Side-chain swaps in a minibinder against S-adenosylmethionine decarboxylase

A binder for this site on S-adenosylmethionine decarboxylase has to cover aromatic and aliphatic side chains while accommodating the charged and polar groups around them. Burying the first kind is generally favorable, but burying the second costs hydration unless the binder supplies a partner. The site is mostly helical, and the binder is a helical protein of 63 residues. All structures and binding outcomes here are computational estimates, and none has been measured.

Target sequence: MGVVAIKQIEPAQEVWGIASSIDIYDCDPDKIRDADYIKNFVRDLCDLIDMKRFGETQVVHFGEDEKVAGFSMVQLIETSLISAHFANMTNTTYLDVFSCKPYDPEVVKNFAAGYFGGSTTNINVTYRK

Starting binder sequence: NRREELKEKVREVRKKGPSKKQAMAKAANVMLQASDVDARALLKKLKGMSVEEILDYALDFLN

In silico complex, binder last:
């Protein structure tokens, strides 16, 4: 069962960019609560999929209320951006990767899940024109 | 067999003469699909290898 519905019926049209939305469940609570670990993830991911970072990785802890507490991350890349929210209460990572430079969304999904120790994932891929 | 399908993917990439980054991305992807290994440690290990070593390592891992 493919969770990614890729339309291949119009091969002549160019794809401008790829947007992947990835949920990673049951992540290691220590890893998703470590800002430096998250920064290292962004560096390693960008190196792996050959994306050039622009500027610093922004990692900000949200929430005085523990129900919403967690890190959010944003990283500009020269071909668009990466962002995520790491939900403390459920140990779930919500990762978004958008780039006009092609990359393999499955590589991103498997790498991120392995990096944060998640047991199951959900992925939705959009090909933007 | 699932591991055999993953080996086939590695062999197909090998035929294309991949760059080191391409080899690392394919190797990490197949190994992370086949096992619950630490992706950070895996990437660090692969960075120290040549293209051929990376691909051999992935095929051996999948055995």
């Amino acid at each position: 069962m493919g969770v990614v519905a890729i339309k291949q019926i119009e091969p002549a049209q160019e794809v401008w960019g790829i947007a992947s939305s990835i949920d990673i469940y049951d992540c290691d609570p220590d890893k998703i609560r470590d800002a430096d670990y998250i920064k290292n993830f962004v560096r390693d991911l960008c190196d792996l999929i050959d994306m050039k970072r622009f500027g610093e990785t922004q990692v900000v802890h949200f929430g005085e209320d523990e129900k919403v507490a967690g890190f959010s991350m944003v990283q500009l890349i020269e071909t668009s951006l990466i962002s995520a929210h790491f939900a403390n209460m459920t140990n779930t990572t919500y990762l978004d990767v958008f780039s006009c430079k092609p990359y393999d969304p499955e590589v991103v999904k498997n790498f991120a899940a392995g990096y944060f120790g998640g047991s199951t994932t959900n992925i939705n891929v959009t090909y933007r024109k | 067999n699932r591991r055999e399908e993953l080996k086939e993917k590695v062999r197909e990439v090998r035929k294309k003469g991949p760059s080191k980054k391409q080899a690392m991305a394919k190797a990490a992807n197949v190994m992370l699909q086949a096992s619950d290994v630490d992706a950070r440690a895996l990437l660090k290990k692969l960075k120290g290898m040549s293209v051929e070593e990376i691909l051999d390592y992935a095929l051996d891992f999948l055995n």

Two binder helices form the starting interface. From helix 2, K21 makes a salt bridge with target D50, A25 rests on target L48, N29 touches target V107 and hydrogen-bonds to N110, and L32 lies against target N110 and F111. From helix 3, A39 meets target F111, G114 and Y115, R40 meets target Y37, N40 and Y115, and L43 meets target D44 and F111. Each step makes one or two swaps in the template, meaning the best binder so far, and is compared with it.

Step 1, R40V, is expected to reduce affinity sharply. In the template, binder R40 extends from helix 3 across target Y37, N40 and Y115, despite the nearby positive charge of target R43. With valine, the model finds no reliable binding arrangement. A short, branched side chain probably cannot span the same surface, and removing the like charge does not compensate.

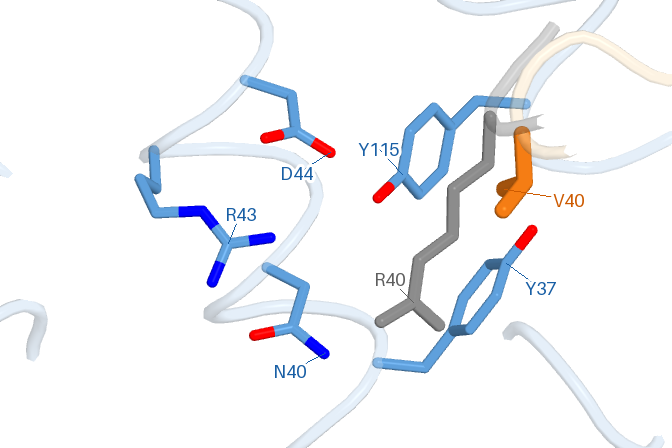
R40V beside target Y37, N40, R43, D44 and Y115, with the old side chain in gray, the new one in orange and target residues in blue. Throughout, dashed lines are the polar contacts of just the one model drawn; the discussion ignores those that don't recur across predictions.

Step 2, D38V, leaves the binder far less likely to bind, by the model. Binder D38 sits in the loop before helix 3 and only grazes target K31, Y37 and G114, yet the variant cannot be placed with confidence. Such light contacts do not explain the loss. Aspartate often caps the start of a helix, which valine cannot do, so the cause may lie within the binder.

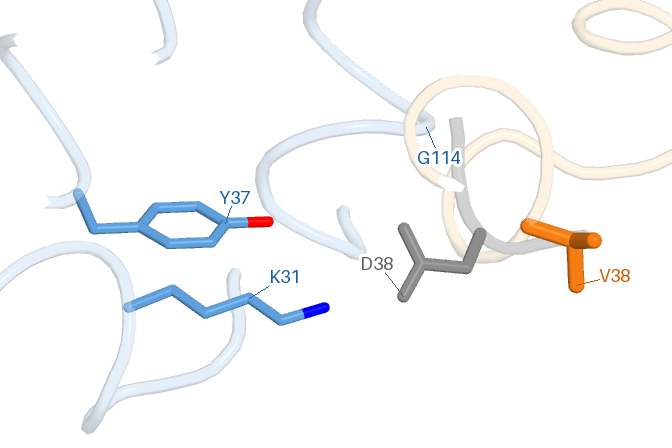
D38V, overlaid on the template's pose, near target K31, Y37 and G114.

Step 3, E52S, leaves predicted affinity about the same. Neither glutamate nor serine at this position in binder helix 4 keeps a steady contact with the target, which fits the lack of effect. The template retains E52.

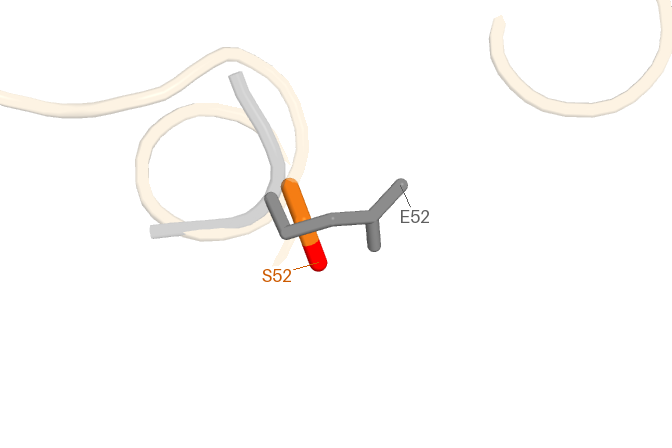
E52S, with no target residue close enough to be drawn.

Step 4 combines N29D/D38E, and expected affinity falls steeply. The template's N29 contacts with target V107 and N110, and its faint D38 contacts, give way to an uncertain pose. Aspartate at 29 lacks the amide's hydrogen-bond donor and brings negative charge near target E106, while glutamate at 38 moves a carboxylate farther from the loop backbone. Either could be responsible.

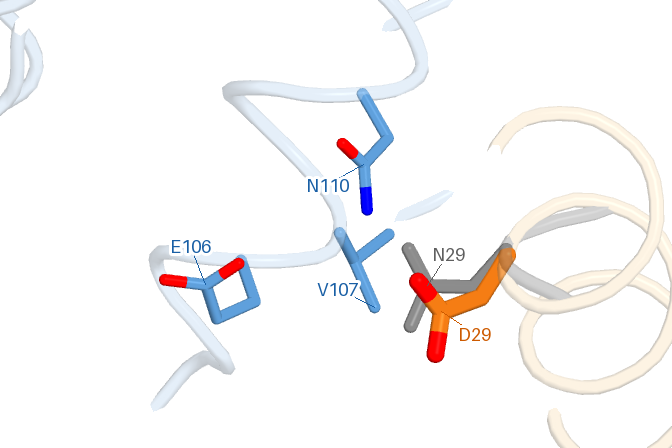
N29D, overlaid on the template's pose, near target E106, V107 and N110.

With R40M in step 5, the model rates binding much less likely. No dependable pose replaces the one in which arginine covers target Y37, N40 and Y115. Methionine is long and flexible, so reach alone appears insufficient. The flat, charged guanidinium group, which can interact with aromatic rings and donate hydrogen bonds, may be what matters.

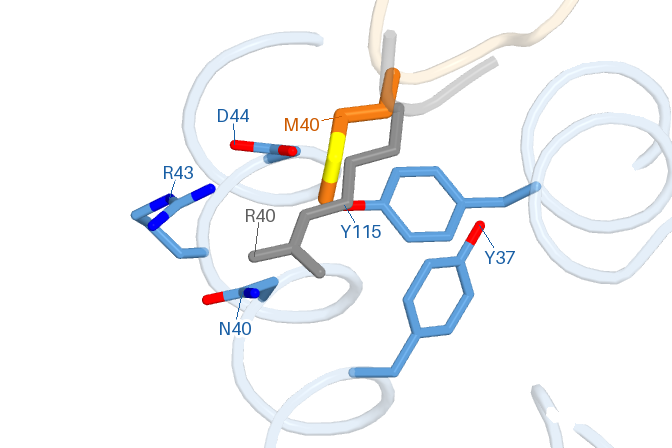
R40M beside target Y37, N40, R43, D44 and Y115.

Step 6, D36K/V37I, is expected to enhance affinity greatly. Both swaps lie in the binder loop before helix 3. D36 has no lasting target contact, whereas K36 reaches S119 on a target strand, and I37 brushes target G114 just as V37 does. The longer lysine may extend the edge of the interface, and isoleucine may steady the loop, but neither swap is tested alone. Both are carried into the new template.

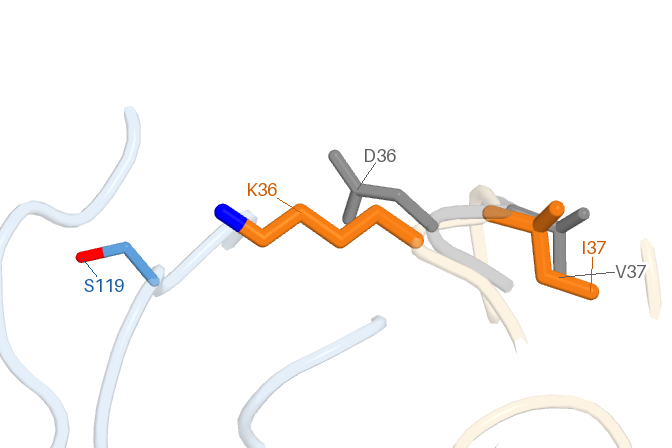
D36K/V37I with target S119.

Step 7, A25Q/R40F, gives a binder that the model considers far less likely to bind. In binder helix 2, Q25 keeps the alanine's contact with target L48 and adds a hydrogen bond to that residue's backbone. F40, however, touches only target Y115, giving up Y37 and N40. The lost coverage may outweigh the new bond, although the pair does not reveal the effect of glutamine itself.

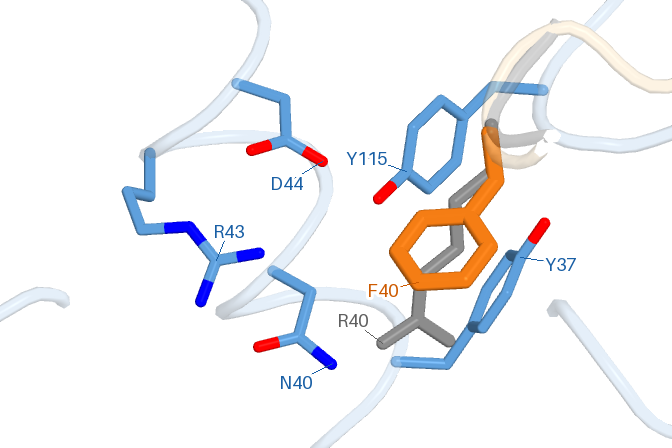
R40F beside target Y37, N40, R43, D44 and Y115.

In step 8, R40F/L43Y brings a large drop in predicted affinity. The template's R40 covers the target tyrosines, and its L43, one helical turn away, lies against target D44 and F111. With aromatic rings at both positions, no convincing complex emerges. This step cannot assign the loss to either ring.

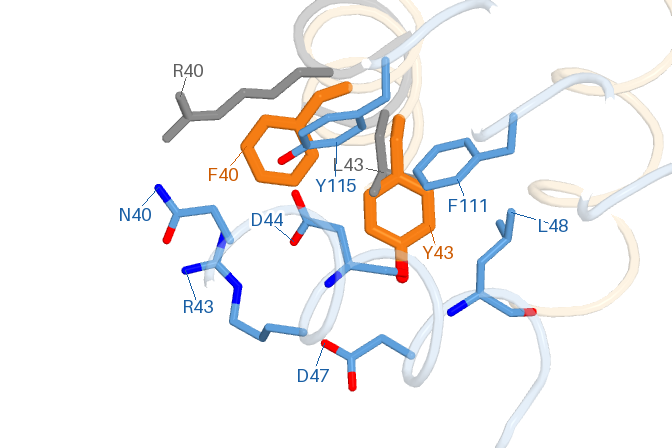
R40F/L43Y, overlaid on the template's pose, near target N40, R43, D44, D47, L48, F111 and Y115.

Step 9 tests R40F alone, and binding is again much less likely, by the model. The arginine contacts with target Y37, N40 and Y115 give way to an unresolved pose, suggesting that a nonpolar ring is a poor substitute even beside tyrosines. This swap could account for the losses in steps 7 and 8, leaving the effects of its partners open.

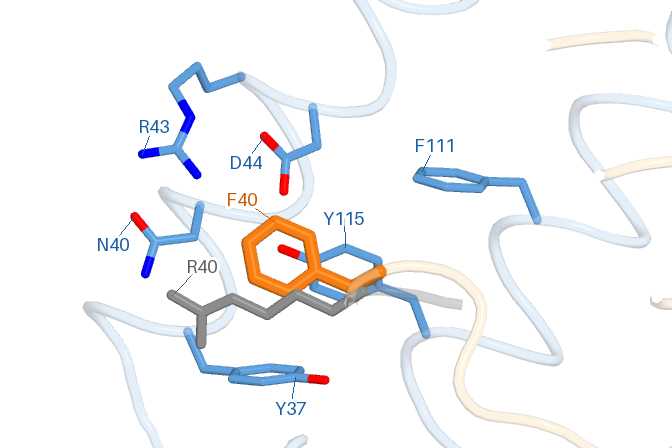
R40F, overlaid on the template's pose, near target Y37, N40, R43, D44, F111 and Y115.

A39W, in step 10, is expected to weaken binding severely. Binder A39 nestles against target F111, G114 and Y115, close enough for a backbone-to-backbone hydrogen bond with G114. The tryptophan variant has no trustworthy pose. Its indole ring probably finds no room where the two main chains approach so closely.

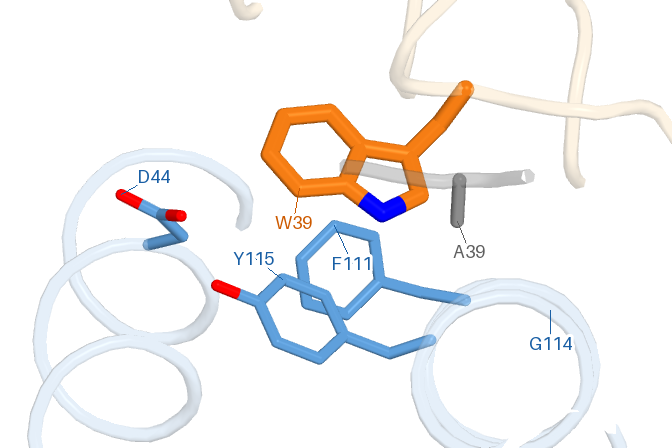
A39W beside target D44, F111, G114 and Y115.

Step 11, A25G, also lowers predicted affinity by a wide margin. The methyl group of binder A25 rests on target L48, and without it the model cannot settle on a complex. Glycine removes a nonpolar contact and tends to destabilize helices, so both the interface and helix 2 may suffer.

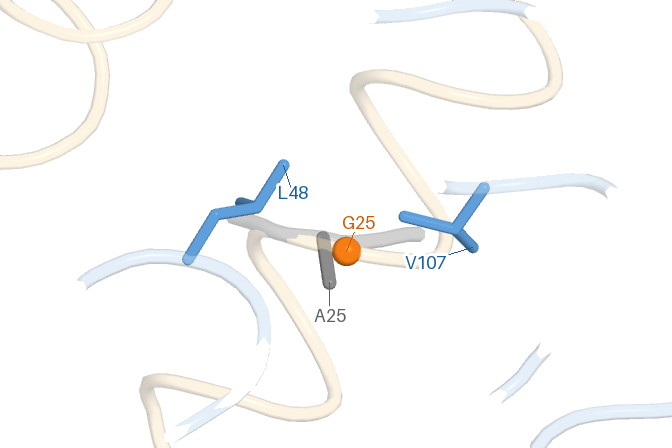
A25G near target L48 and V107.

After L32R in step 12, the binder is far less likely to bind, according to the model. Binder L32 lies on target N110 and the ring of F111, while the arginine variant has no well-defined placement. A charged group is probably costly to bury on this largely nonpolar patch.

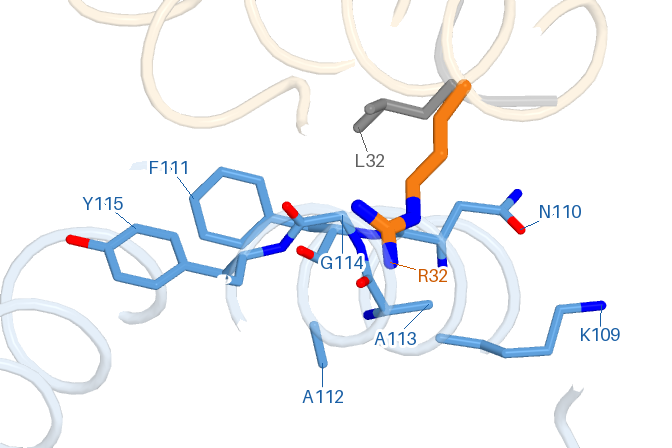
L32R, overlaid on the template's pose, near target K109, N110, F111, A112, A113, G114 and Y115.

Step 13 introduces R40L, which is expected to reduce affinity greatly. Leucine retains the contact with target Y115 but loses Y37 and N40. Valine, methionine, phenylalanine and leucine differ in size and shape yet all fare poorly, suggesting that this position needs arginine's combination of length and a polar, charged tip.

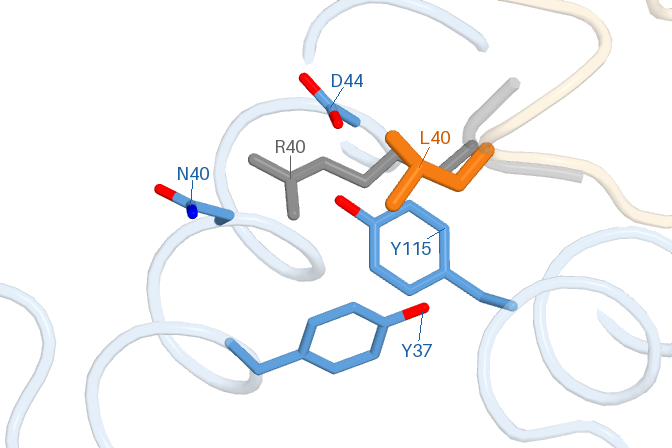
R40L beside target Y37, N40, D44 and Y115.

Step 14, L43Y, makes the binder more likely to bind, by the model. Tyrosine keeps the leucine's contacts with target D44 and F111, extends to D47 and L48, and hydrogen-bonds to D47. Binder K21 also gains a salt bridge with D47. Tyrosine seems suited to this boundary between nonpolar and acidic surface, offering a ring to one and a hydroxyl to the other. The result also points to R40F as the liability in step 8. Y43 joins K36 and I37 in the template.

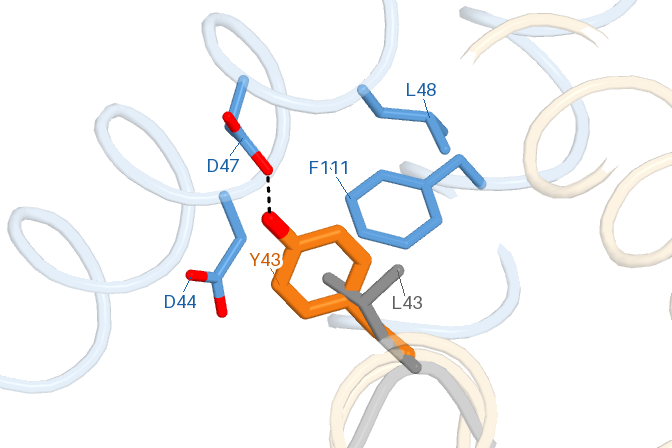
L43Y beside target D44, D47, L48 and F111.

Step 15 pairs A39P/Y43L and causes a large fall in expected affinity. P39 still touches target F111 and G114 but loses Y115 and the backbone hydrogen bond, consistent with proline having no amide hydrogen to donate. L43 retreats to target D44 and F111, giving up D47 and L48. The reversion undoes the predicted gain of step 14, and proline plausibly adds to the damage.

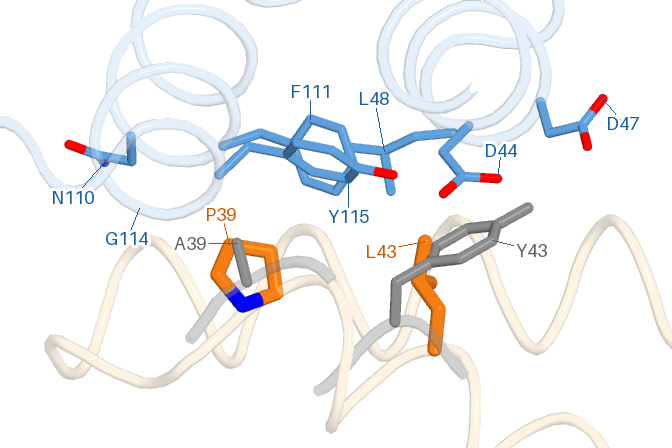
A39P/Y43L beside target D44, D47, L48, N110, F111, G114 and Y115.

For N29A, in step 16, the model makes binding much less likely. Binder N29 touches target V107 and hydrogen-bonds to N110, whereas the alanine variant lacks a credible pose. Alanine suits a helix but cannot make that side-chain bond. Together with step 4, this suggests a need for the neutral amide.

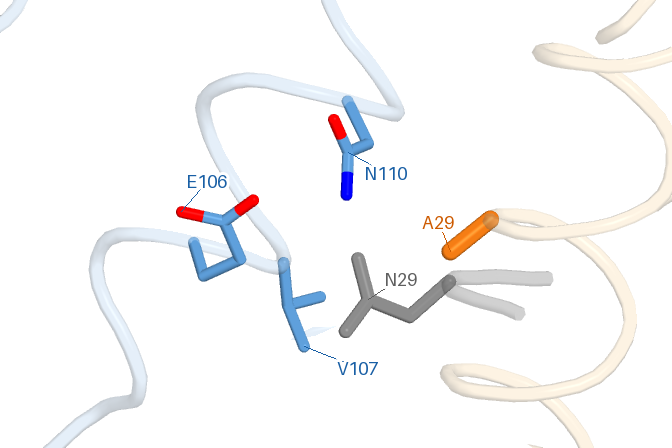
N29A near target E106, V107 and N110.

Step 17, A25G/A39P, is predicted to cut affinity heavily. The template's alanines sit on target L48 and on the patch around G114, and with both replaced the binder's position is uncertain. A25G is already damaging alone in the model, so the contribution of proline cannot be separated.

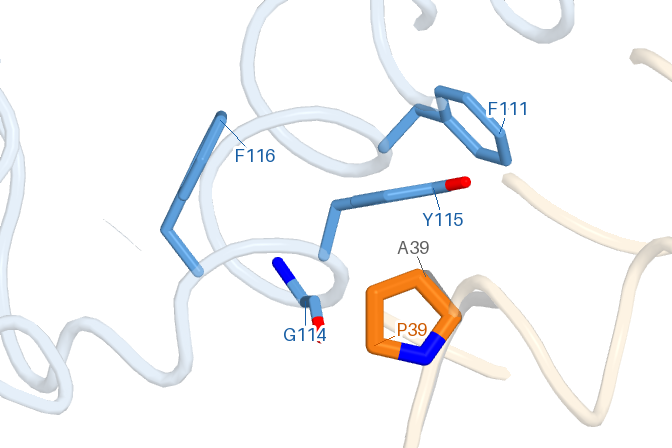
A39P, overlaid on the template's pose, near target F111, G114, Y115 and F116.

Step 18, A39P/E52D, yields a binder far less likely to bind, by the model, with no secure pose. Binder E52 has no steady target contact and tolerates serine in step 3, whereas A39 supplies close packing and the backbone bond to target G114. Proline is therefore the likelier cause, although it is never tested alone.

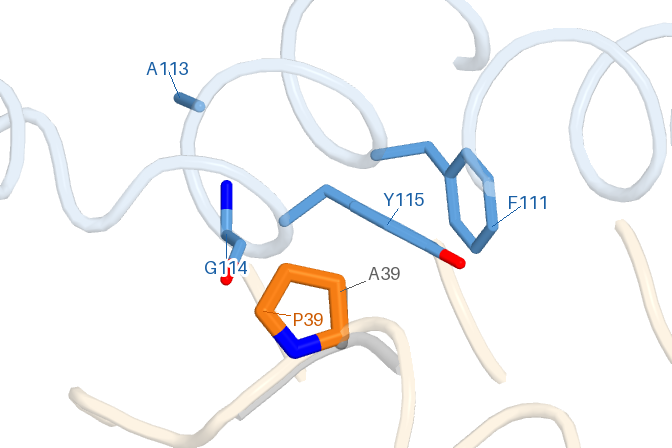
A39P, overlaid on the template's pose, near target F111, A113, G114 and Y115.

The best design overall is the template from step 14, carrying D36K/V37I/L43Y. Its interface is confidently modelled, and it is predicted to be far more likely to bind than the starting design.

Final binder sequence: NRREELKEKVREVRKKGPSKKQAMAKAANVMLQASKIDARALYKKLKGMSVEEILDYALDFLN

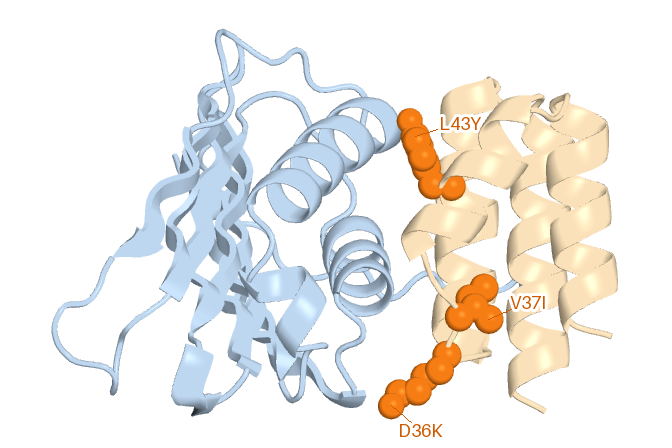
The whole final complex, with the target in pale blue, the binder in pale orange and side chains that differ from the start as orange spheres.

The predictions favor a binder that covers target L48, F111 and Y115 while offering polar partners to their neighbors. On binder helix 2, this means alanine at 25 against L48, an amide at 29 for N110 and a nonpolar leucine at 32 over F111. K21, though never swapped, supplies modelled salt bridges to target D47 and D50. On helix 3, the predictions favor a small residue at 39 with its backbone free to bond to G114, arginine at 40 across Y37 and Y115, and tyrosine at 43 linking the nonpolar patch to D47. In the intervening loop, they favor K36 and I37 as a pair, with D38 retained. They argue against nonpolar replacements at binder positions 38 and 40, glycine at 25, alanine at 29, arginine at 32, and a bulky ring or, probably, proline at 39.